Designing a minibinder against a TIGR04076 family protein

The target is a TIGR04076 family protein from Oscillospiraceae: MGSIPTRSTKEREEVFFSEISSSFSTLILLQGGRPPMKKVRITVMKMARYEDLIASYENPIEHACDMQLGQVFVANGWEKPDGLCTSAWESMSPFVMALAHGGTDFYDGWMKNPASAMISCNDGFRPVSFLLEALDEDAD

The starting binder is: MTEEEYLRQMAGGYESMSPRLREVMRKLFVLIARRNGFPDLDEEEFTEERFRKFLRDWQREERR

The two are predicted to dock like this:
Amino acid sequence: MGSIPTRSTKEREEVFFSEISSSFSTLILLQGGRPPMKKVRITVMKMARYEDLIASYENPIEHACDMQLGQVFVANGWEKPDGLCTSAWESMSPFVMALAHGGTDFYDGWMKNPASAMISCNDGFRPVSFLLEALDEDAD
Amino acid sequence: MTEEEYLRQMAGGYESMSPRLREVMRKLFVLIARRNGFPDLDEEEFTEERFRKFLRDWQREERR
């Protein structure tokens, strides 16, 4: 026998998911009991340079990146930490927010520490690798 | 920028995301929903197809 839901079961599921979308903004704004997010530590772990690609395809530039190996930032909620590169933040922020909300184990066993992620910025010549780690501290 | 504006900006790019990033986006929205009024939301039931419909409906609400 097929396990295809009946029409009324499907209608109840569609109503439920419609309620989520119609209520979502209100819940974000009126979160007067929302569990605190966790702080997330962001560490510059590696700074690569692809010299052959740079020599072949990039015009000379004076300054490429302000990140420094070993530099540490702490995200306090969803806001980008001061000093962190905006393009790097765009690459990592969904992971930062998921970690801050208690999410772990991205991609089923990807990271040795399930409460972490490894994300690079979007620079194809000089990618910077960032380690993201959920901390036990609540966000302010 | 507000938290909602930020989330809407990320959601606006969903279709251009890699499969890995799309999975994280769904997980993030499930986590937010569970903690803020929908504790019974089943991650397995909030499939990619349903999540895409959710995003369309949610983004349409903003334009009202």
């Amino acid at each position: 026998m097929g396990s295809i839901p009946t029409r009324s079961t499907k209608e109840r599921e569609e109503v439920f998911f419609s309620e989520i979308s119609s209520s979502f903004s209100t819940l974000i704004l009126l979160q007067g009991g929302r569990p605190p997010m966790k702080k997330v530590r962001i560490t510059v772990m590696k700074m690569a340079r692809y010299e052959d690609l740079i020599a072949s395809y990039e015009n000379p530039i004076e300054h490429a990146c302000d990140m420094q190996l070993g530099q540490v930032f702490v995200a306090n909620g969803w806001e980008k930490p001061d000093g962190l590169c905006t393009s790097a933040w765009e690459s990592m922020s969904p992971f930062v927010m998921a970690l801050a909300h208690g999410g772990t184990d991205f991609y089923d066993g990807w990271m040795k520490n399930p409460a972490s992620a490894m994300i690079s910025c979007n620079d194809g010549f000089r990618p910077v690798s960032f380690l993201l780690e959920a901390l036990d501290e609540d966000a302010d | 920028m507000t938290e909602e504006e930020y989330l809407r900006q990320m959601a606006g790019g969903y279709e251009s995301m890699s499969p890995r990033l799309r999975e994280v986006m769904r997980k993030l929205f499930v986590l937010i929903a569970r903690r803020n009024g929908f504790p019974d939301l089943d991650e397995e039931e909030f499939t990619e197809e349903r999540f895409r419909k959710f995003l369309r409906d949610w983004q349409r609400e903003e334009r009202r």

All structures and outcomes here are computed predictions, and none comes from an experiment.

Problem: Does the starting binder, our first incumbent, benefit from Y to F at position 6 and L to V at position 7?

Solution: The variant scores below it and cannot be confidently placed. Both mutations trim helix 1, removing the hydroxyl that hydrogen-bonds to target W89 and S93 and shortening a side chain against target M97.

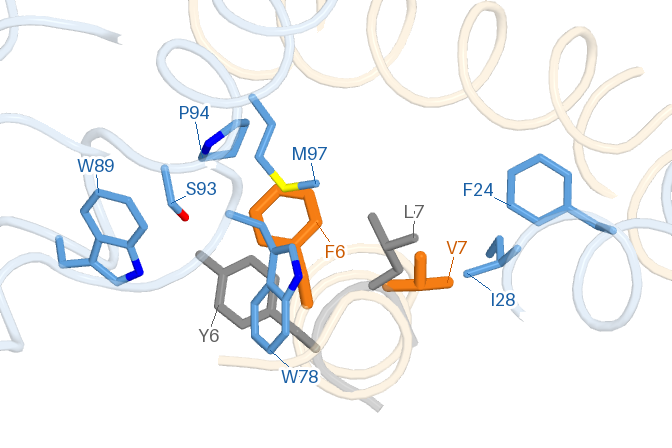
Y to F at position 6 and L to V at position 7 near target W89, S93 and M97, with old side chains gray, new ones orange and target residues blue. Throughout, dashed lines are the polar contacts of just the one model drawn; a bond that most other predictions lack is treated as absent in the text.

Problem: What about R to F at position 20, L to F at position 28 and F to M at position 54?

Solution: Predicted binding is reduced. The original residues meet target Y107, M97 and F24, respectively. Phenylalanine could crowd position 28 and methionine gives up a broad ring, but no dependable structure supports either explanation.

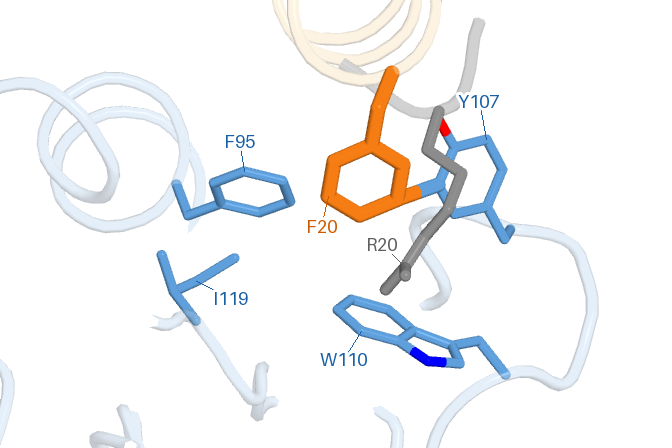
R to F at position 20, near target F95 and Y107.

Problem: How do N to Y at position 36 and W to F at position 58 fare?

Solution: Predicted binding is essentially unchanged, so the incumbent stays. Binder N36 lies against target L27 and R34, while binder W58 hydrogen-bonds to target S25. The variant's placement is uncertain, leaving the tolerance unexplained.

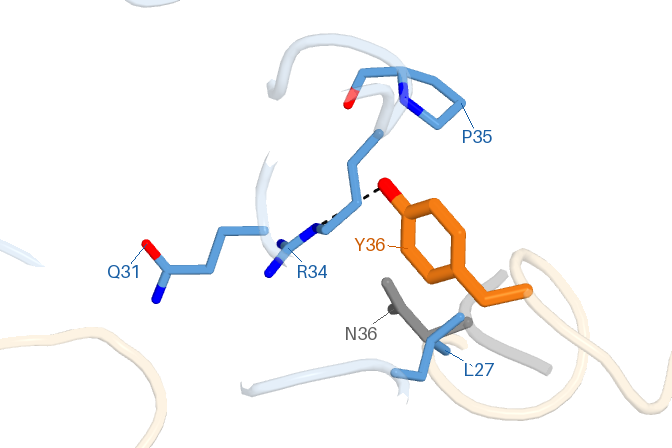
N to Y at position 36, near target L27 and R34.

Problem: What follows from L to W at position 7, L to Y at position 31 and F to V at position 38?

Solution: This is a poorer predicted binder, with no reliable arrangement. Larger rings replace leucines facing target M97 and A98, while the binder's loop loses a ring spanning target F16, I20 and L27. Crowding or lost coverage could contribute.

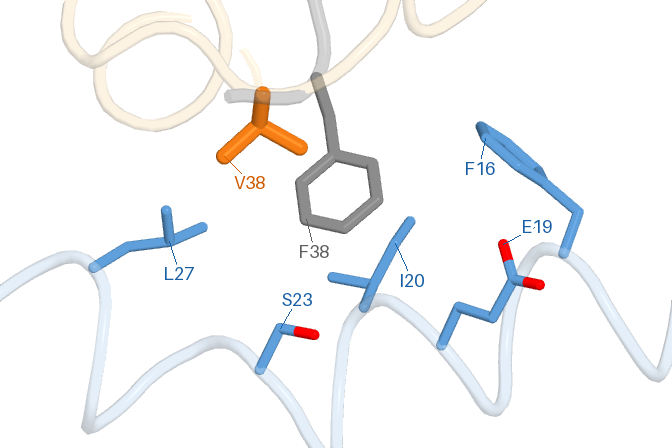
F to V at position 38, near target F16, I20 and L27.

Problem: Do K to L at position 27, R to E at position 35 and R to N at position 50 help?

Solution: The combination is predicted to be damaging, and its geometry is unclear. Binder K27 and R35 donate hydrogen bonds to the target backbone, which leucine and glutamate side chains cannot do. Asparagine also cannot keep binder R50's salt bridge to target E13.

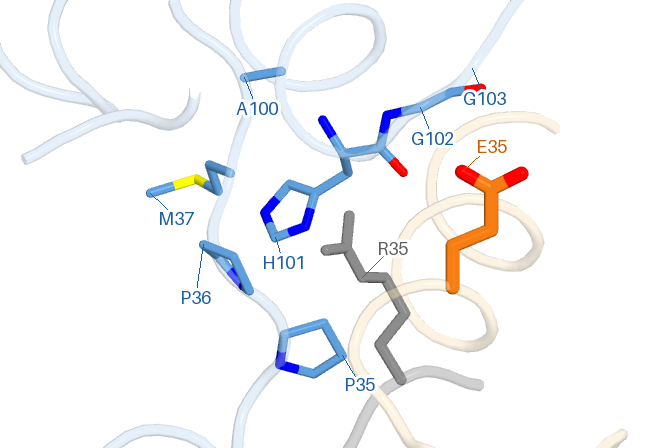
R to E at position 35, near target P35 and H101.

Problem: What happens with L to M at position 7, R to L at position 20 and L to Y at position 41?

Solution: The variant scores below the incumbent. Binder L7 touches target M97, binder R20 lies along target Y107, and binder L41 meets target F16, F17 and I20. Their replacements cannot be located reliably, so the cause remains open.

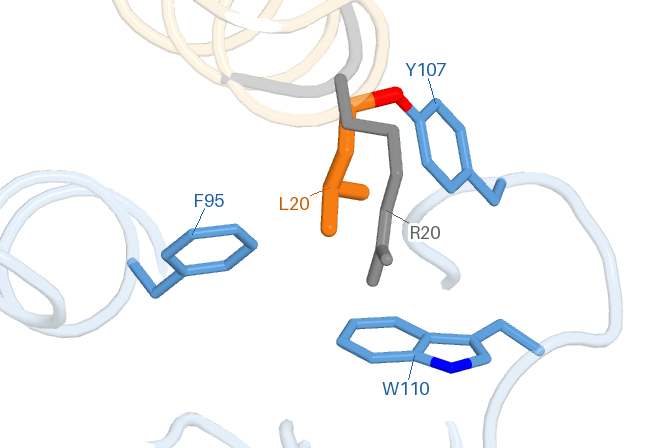
R to L at position 20, near target F95 and Y107.

Problem: How about R to L at position 35 with F to Y at position 46?

Solution: Predicted binding is reduced. Leucine cannot reproduce arginine's hydrogen bonds to target P35 and H101, and tyrosine adds a hydroxyl to a ring facing target F17. Without a settled structure, either remains a possible cause.

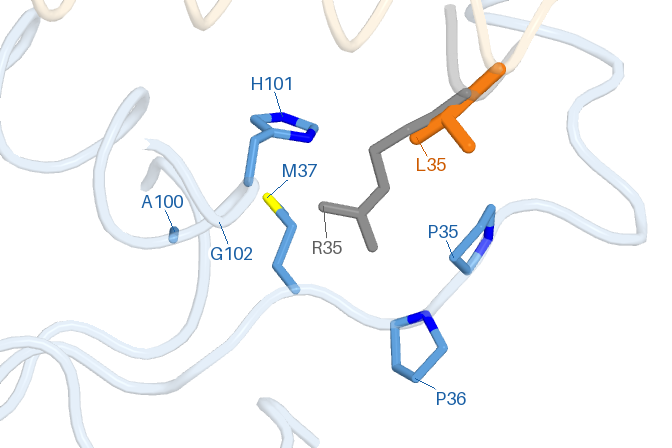
R to L at position 35, near target P35 and H101.

Problem: What do L to K at position 28 and D to S at position 57 do?

Solution: They make a poorer predicted binder, of uncertain orientation. Binder D57 only grazes the target, whereas binder L28 rests on target M97 and A98. Burying a charge against those nonpolar residues is plausibly costly.

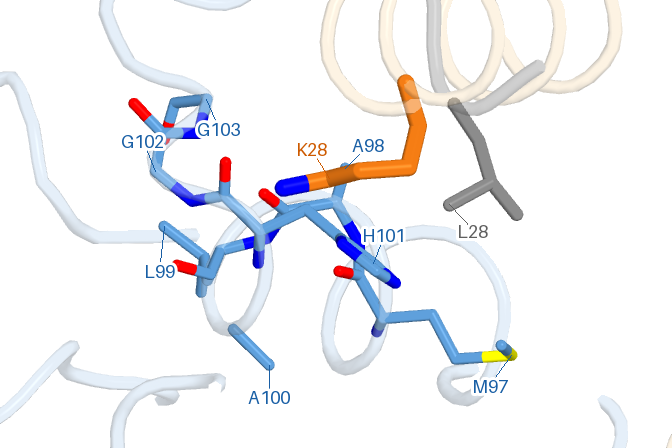
L to K at position 28, near target M97 and A98.

Problem: What comes of Y to F at position 6, E to K at position 23 and K to Y at position 27?

Solution: The variant scores far above the incumbent and replaces it. Binder F6 keeps its packing against target W78 and M97 without the old hydrogen bonds. In helix 2, position 23 trades contact with target Y107 for a salt bridge to D108. Binder Y27 preserves the contacts with target F106 and the T104 backbone while also covering G103. Complementary charge and broader packing may both help, but no mutation is tested alone.

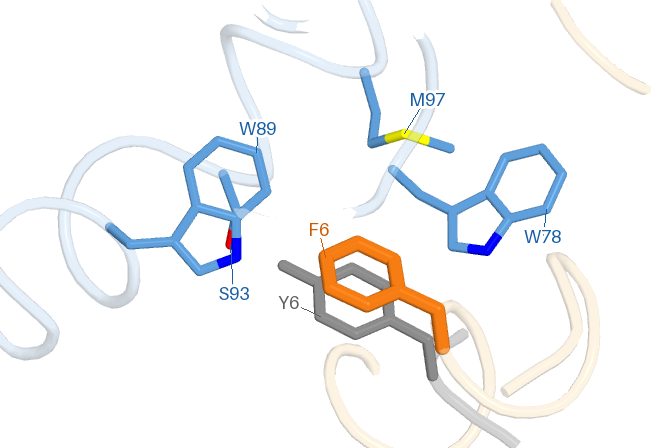
Y to F at position 6, near target W78, S93 and M97.

Problem: From this incumbent, what about Y to L at position 27 and R to N at position 50?

Solution: Predicted binding is sharply reduced, and no trustworthy complex emerges. The mutations remove the ring over target G103 and F106 and the charge paired with target E13, perhaps loosening two separate patches.

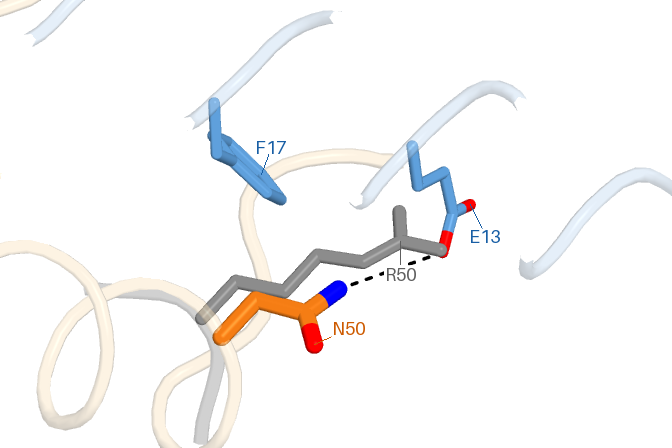
R to N at position 50, near target E13 and F17.

Problem: How do L to Q at position 21, R to N at position 50 and W to F at position 58 combine?

Solution: The modelled interface deteriorates badly. Binder Q21 exchanges packing on target P94 and F95 for a hydrogen bond to the S91 backbone. Helix 3 still touches target F17 and F24 but loses its salt bridge to E13 and hydrogen bond to S25. The bridge to target D108 also disappears, so polar losses may outweigh the gain.

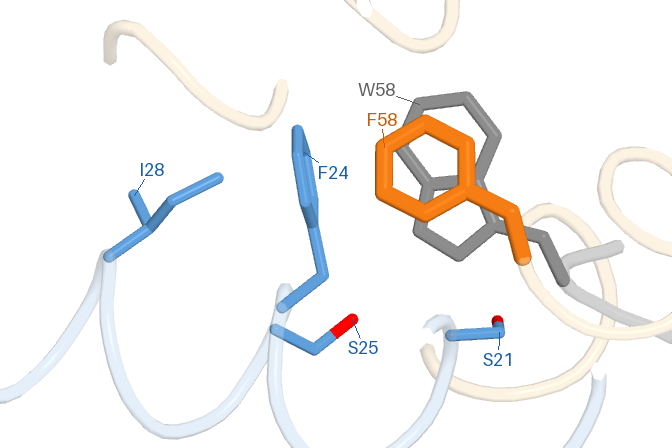
W to F at position 58, near target F24 and S25.

Problem: What about G to R at position 13, L to Q at position 21 and A to L at position 33?

Solution: Predicted binding is improved, and all three mutations carry forward. Binder R13 reaches target E90, where glycine had no steady partner, and binder Q21 again bonds to the target S91 backbone. Binder L33 covers target I20 and F24, apparently filling space that alanine leaves empty. Since the glutamine appears in both a loss and a gain, its own effect is unclear.

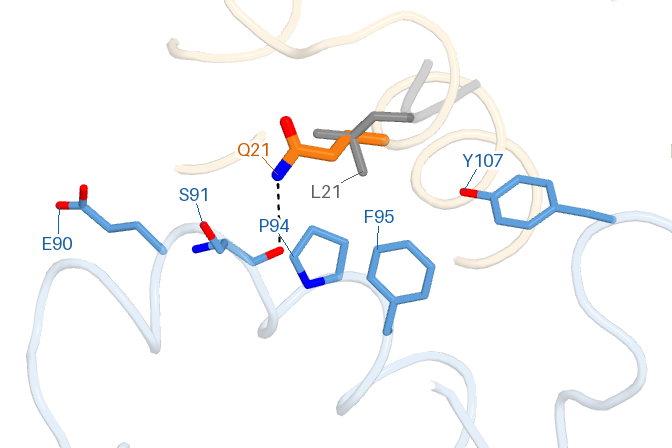
L to Q at position 21, near target S91, P94 and F95.

Problem: What is the effect of L to H at position 28 and F to Y at position 29?

Solution: The pair is predicted to be severely damaging. Both add polarity to helix 2, where it meets target M97, H101 and F24. That may disrupt hydrophobic packing, though the modelled complex is too uncertain to tell.

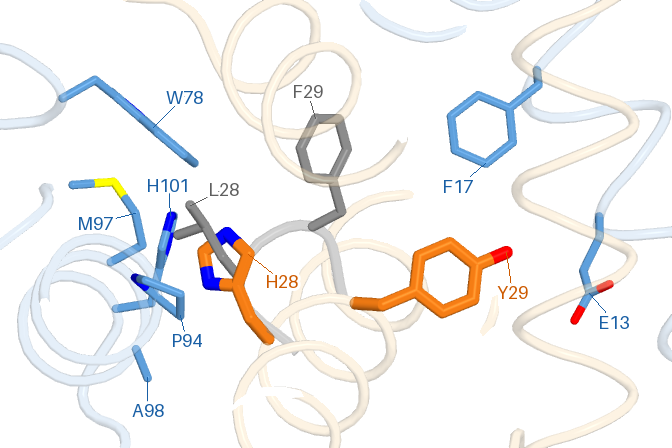
L to H at position 28 and F to Y at position 29, shown with target M97 and H101.

Problem: How do R to L at position 50 and E to R at position 61 perform?

Solution: The variant scores below the incumbent. Binder L50 touches target E14 and F17 but cannot pair with E13, while binder R61 adds a hydrogen bond to target S21. Binder N36 also loses its bond to target R34. The new contacts seem insufficient compensation.

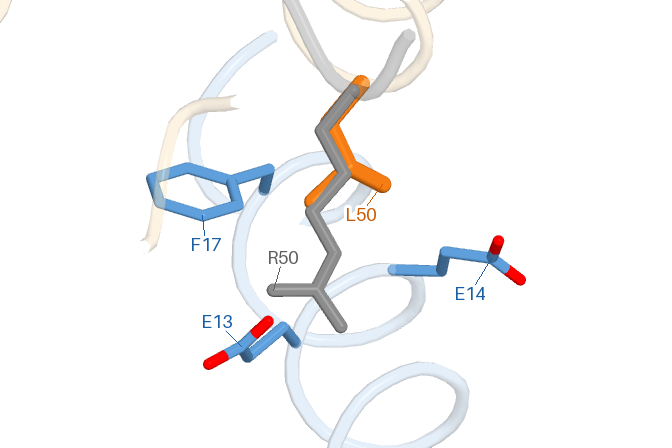
R to L at position 50, near target E13, E14 and F17.

Problem: What follows from L to R at position 28, E to L at position 45 and E to D at position 61?

Solution: This is a much poorer predicted binder, with no convincing placement. The two glutamates have only modest contacts, at target F17 and S22. A long, charged arginine against target M97 and H101 is the likelier, though unproven, cause.

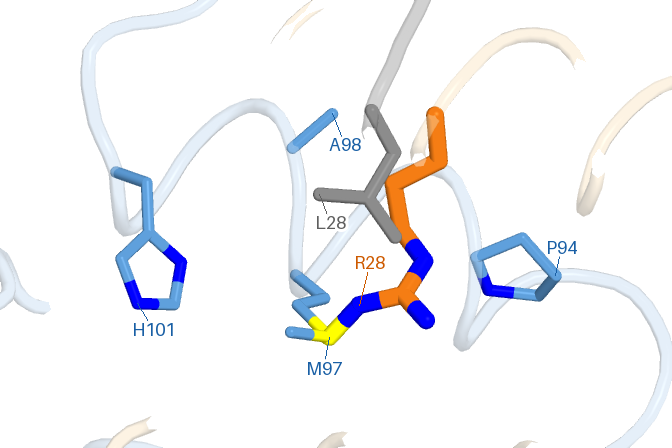
L to R at position 28, near target M97 and H101.

Problem: What happens with M to L at position 25 and E to R at position 43?

Solution: The modelled interface improves, making this the incumbent. Position 25 gives up contact with target P94, and binder N36 lets go of target R34. However, loop position 43, previously without a steady partner, now hydrogen-bonds to the backbone of target T104 and D105. Arginine's reach and hydrogen-bond donors may explain the gain, although the leucine could also contribute.

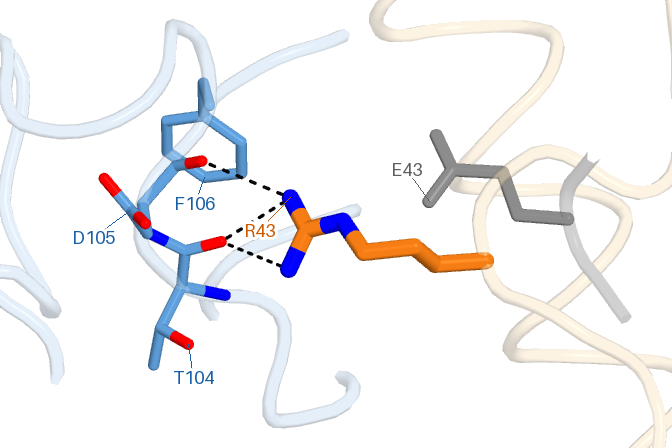
E to R at position 43, near target T104 and D105.

Problem: How about L to S at position 28 and R to G at position 35?

Solution: Predicted binding is greatly reduced, and the binder's position becomes unclear. Serine offers little surface to target M97 and H101. Glycine has no side chain to bond with the backbone of target P35 and P36, and may also destabilize helix 2.

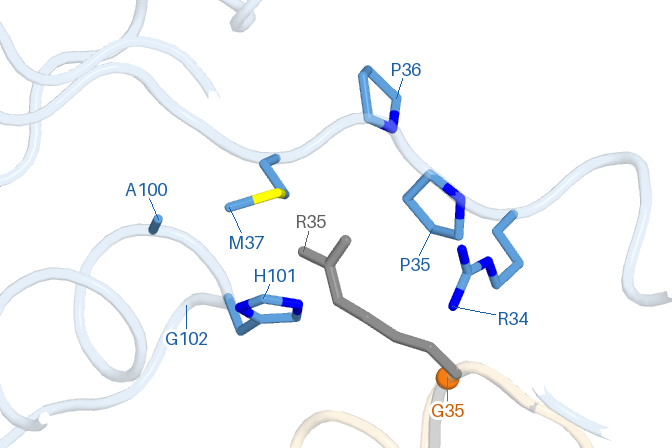
R to G at position 35, near target P35, P36 and H101.

Problem: What do E to H at position 3, E to M at position 4 and W to S at position 58 bring?

Solution: The variant scores far below the incumbent. Helix 1 still touches target W78 and I28 but loses its salt bridge to R34, and binder S58 hardly reaches target F24. Binder positions 4, 8 and 58 all lose hydrogen bonds to target S25, suggesting that this polar cluster matters.

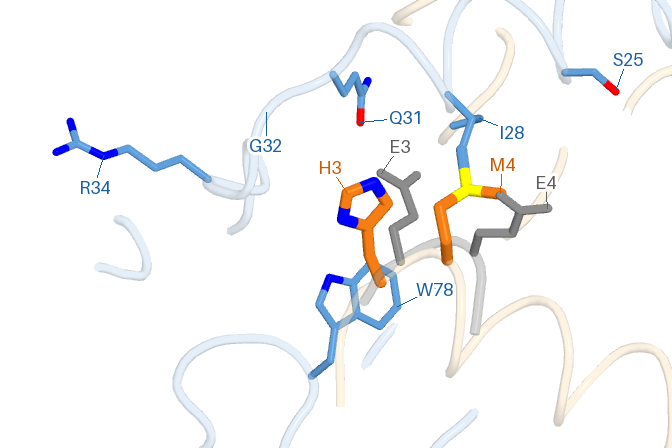
E to H at position 3 and E to M at position 4, near target S25, R34 and W78.

The best design is the variant that adds M to L at position 25 and E to R at position 43, retaining binder F6, R13, Q21, K23, Y27 and L33. It scores far above the start, and its interface is confidently predicted.

Its sequence is: MTEEEFLRQMAGRYESMSPRQRKVLRYLFVLILRRNGFPDLDREEFTEERFRKFLRDWQREERR

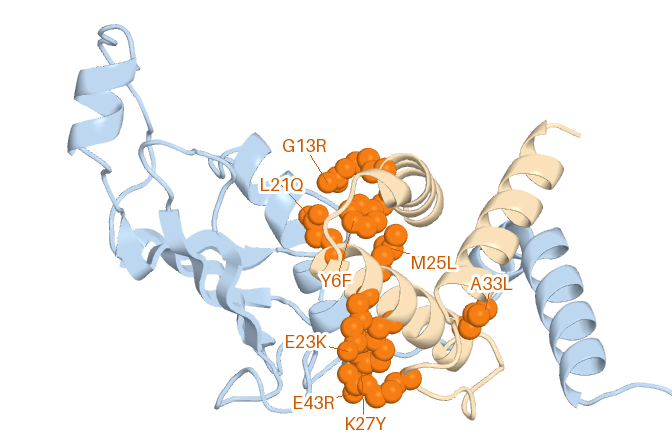
The final complex, with the target pale blue, the binder pale orange and side chains that differ from the start as orange spheres.

The predictions favor a hydrophobic center with polar contacts around it, though mutations made in groups leave individual contributions uncertain. Nonpolar binder residues V24, L28, L31 and I32 cover the target helix running through P94, M97 and H101. Binder F29, L33, F38, F54 and W58 supply large hydrophobic side chains around target I20 and F24, while rings at binder positions 6 and 27 meet target W78 and F106, respectively.

Around this center, the favored design pairs binder E3 with target R34 and binder R50 with target E13, and hydrogen-bonds binder E4, R8 and W58 to target S25. Long donors at binder positions 13, 21, 27, 35 and 43 reach the target backbone. The predictions argue against charged or polar residues at binder position 28, replacing binder R35 or R50, and shrinking the aromatic side chains at binder positions 38 and 58 to small ones.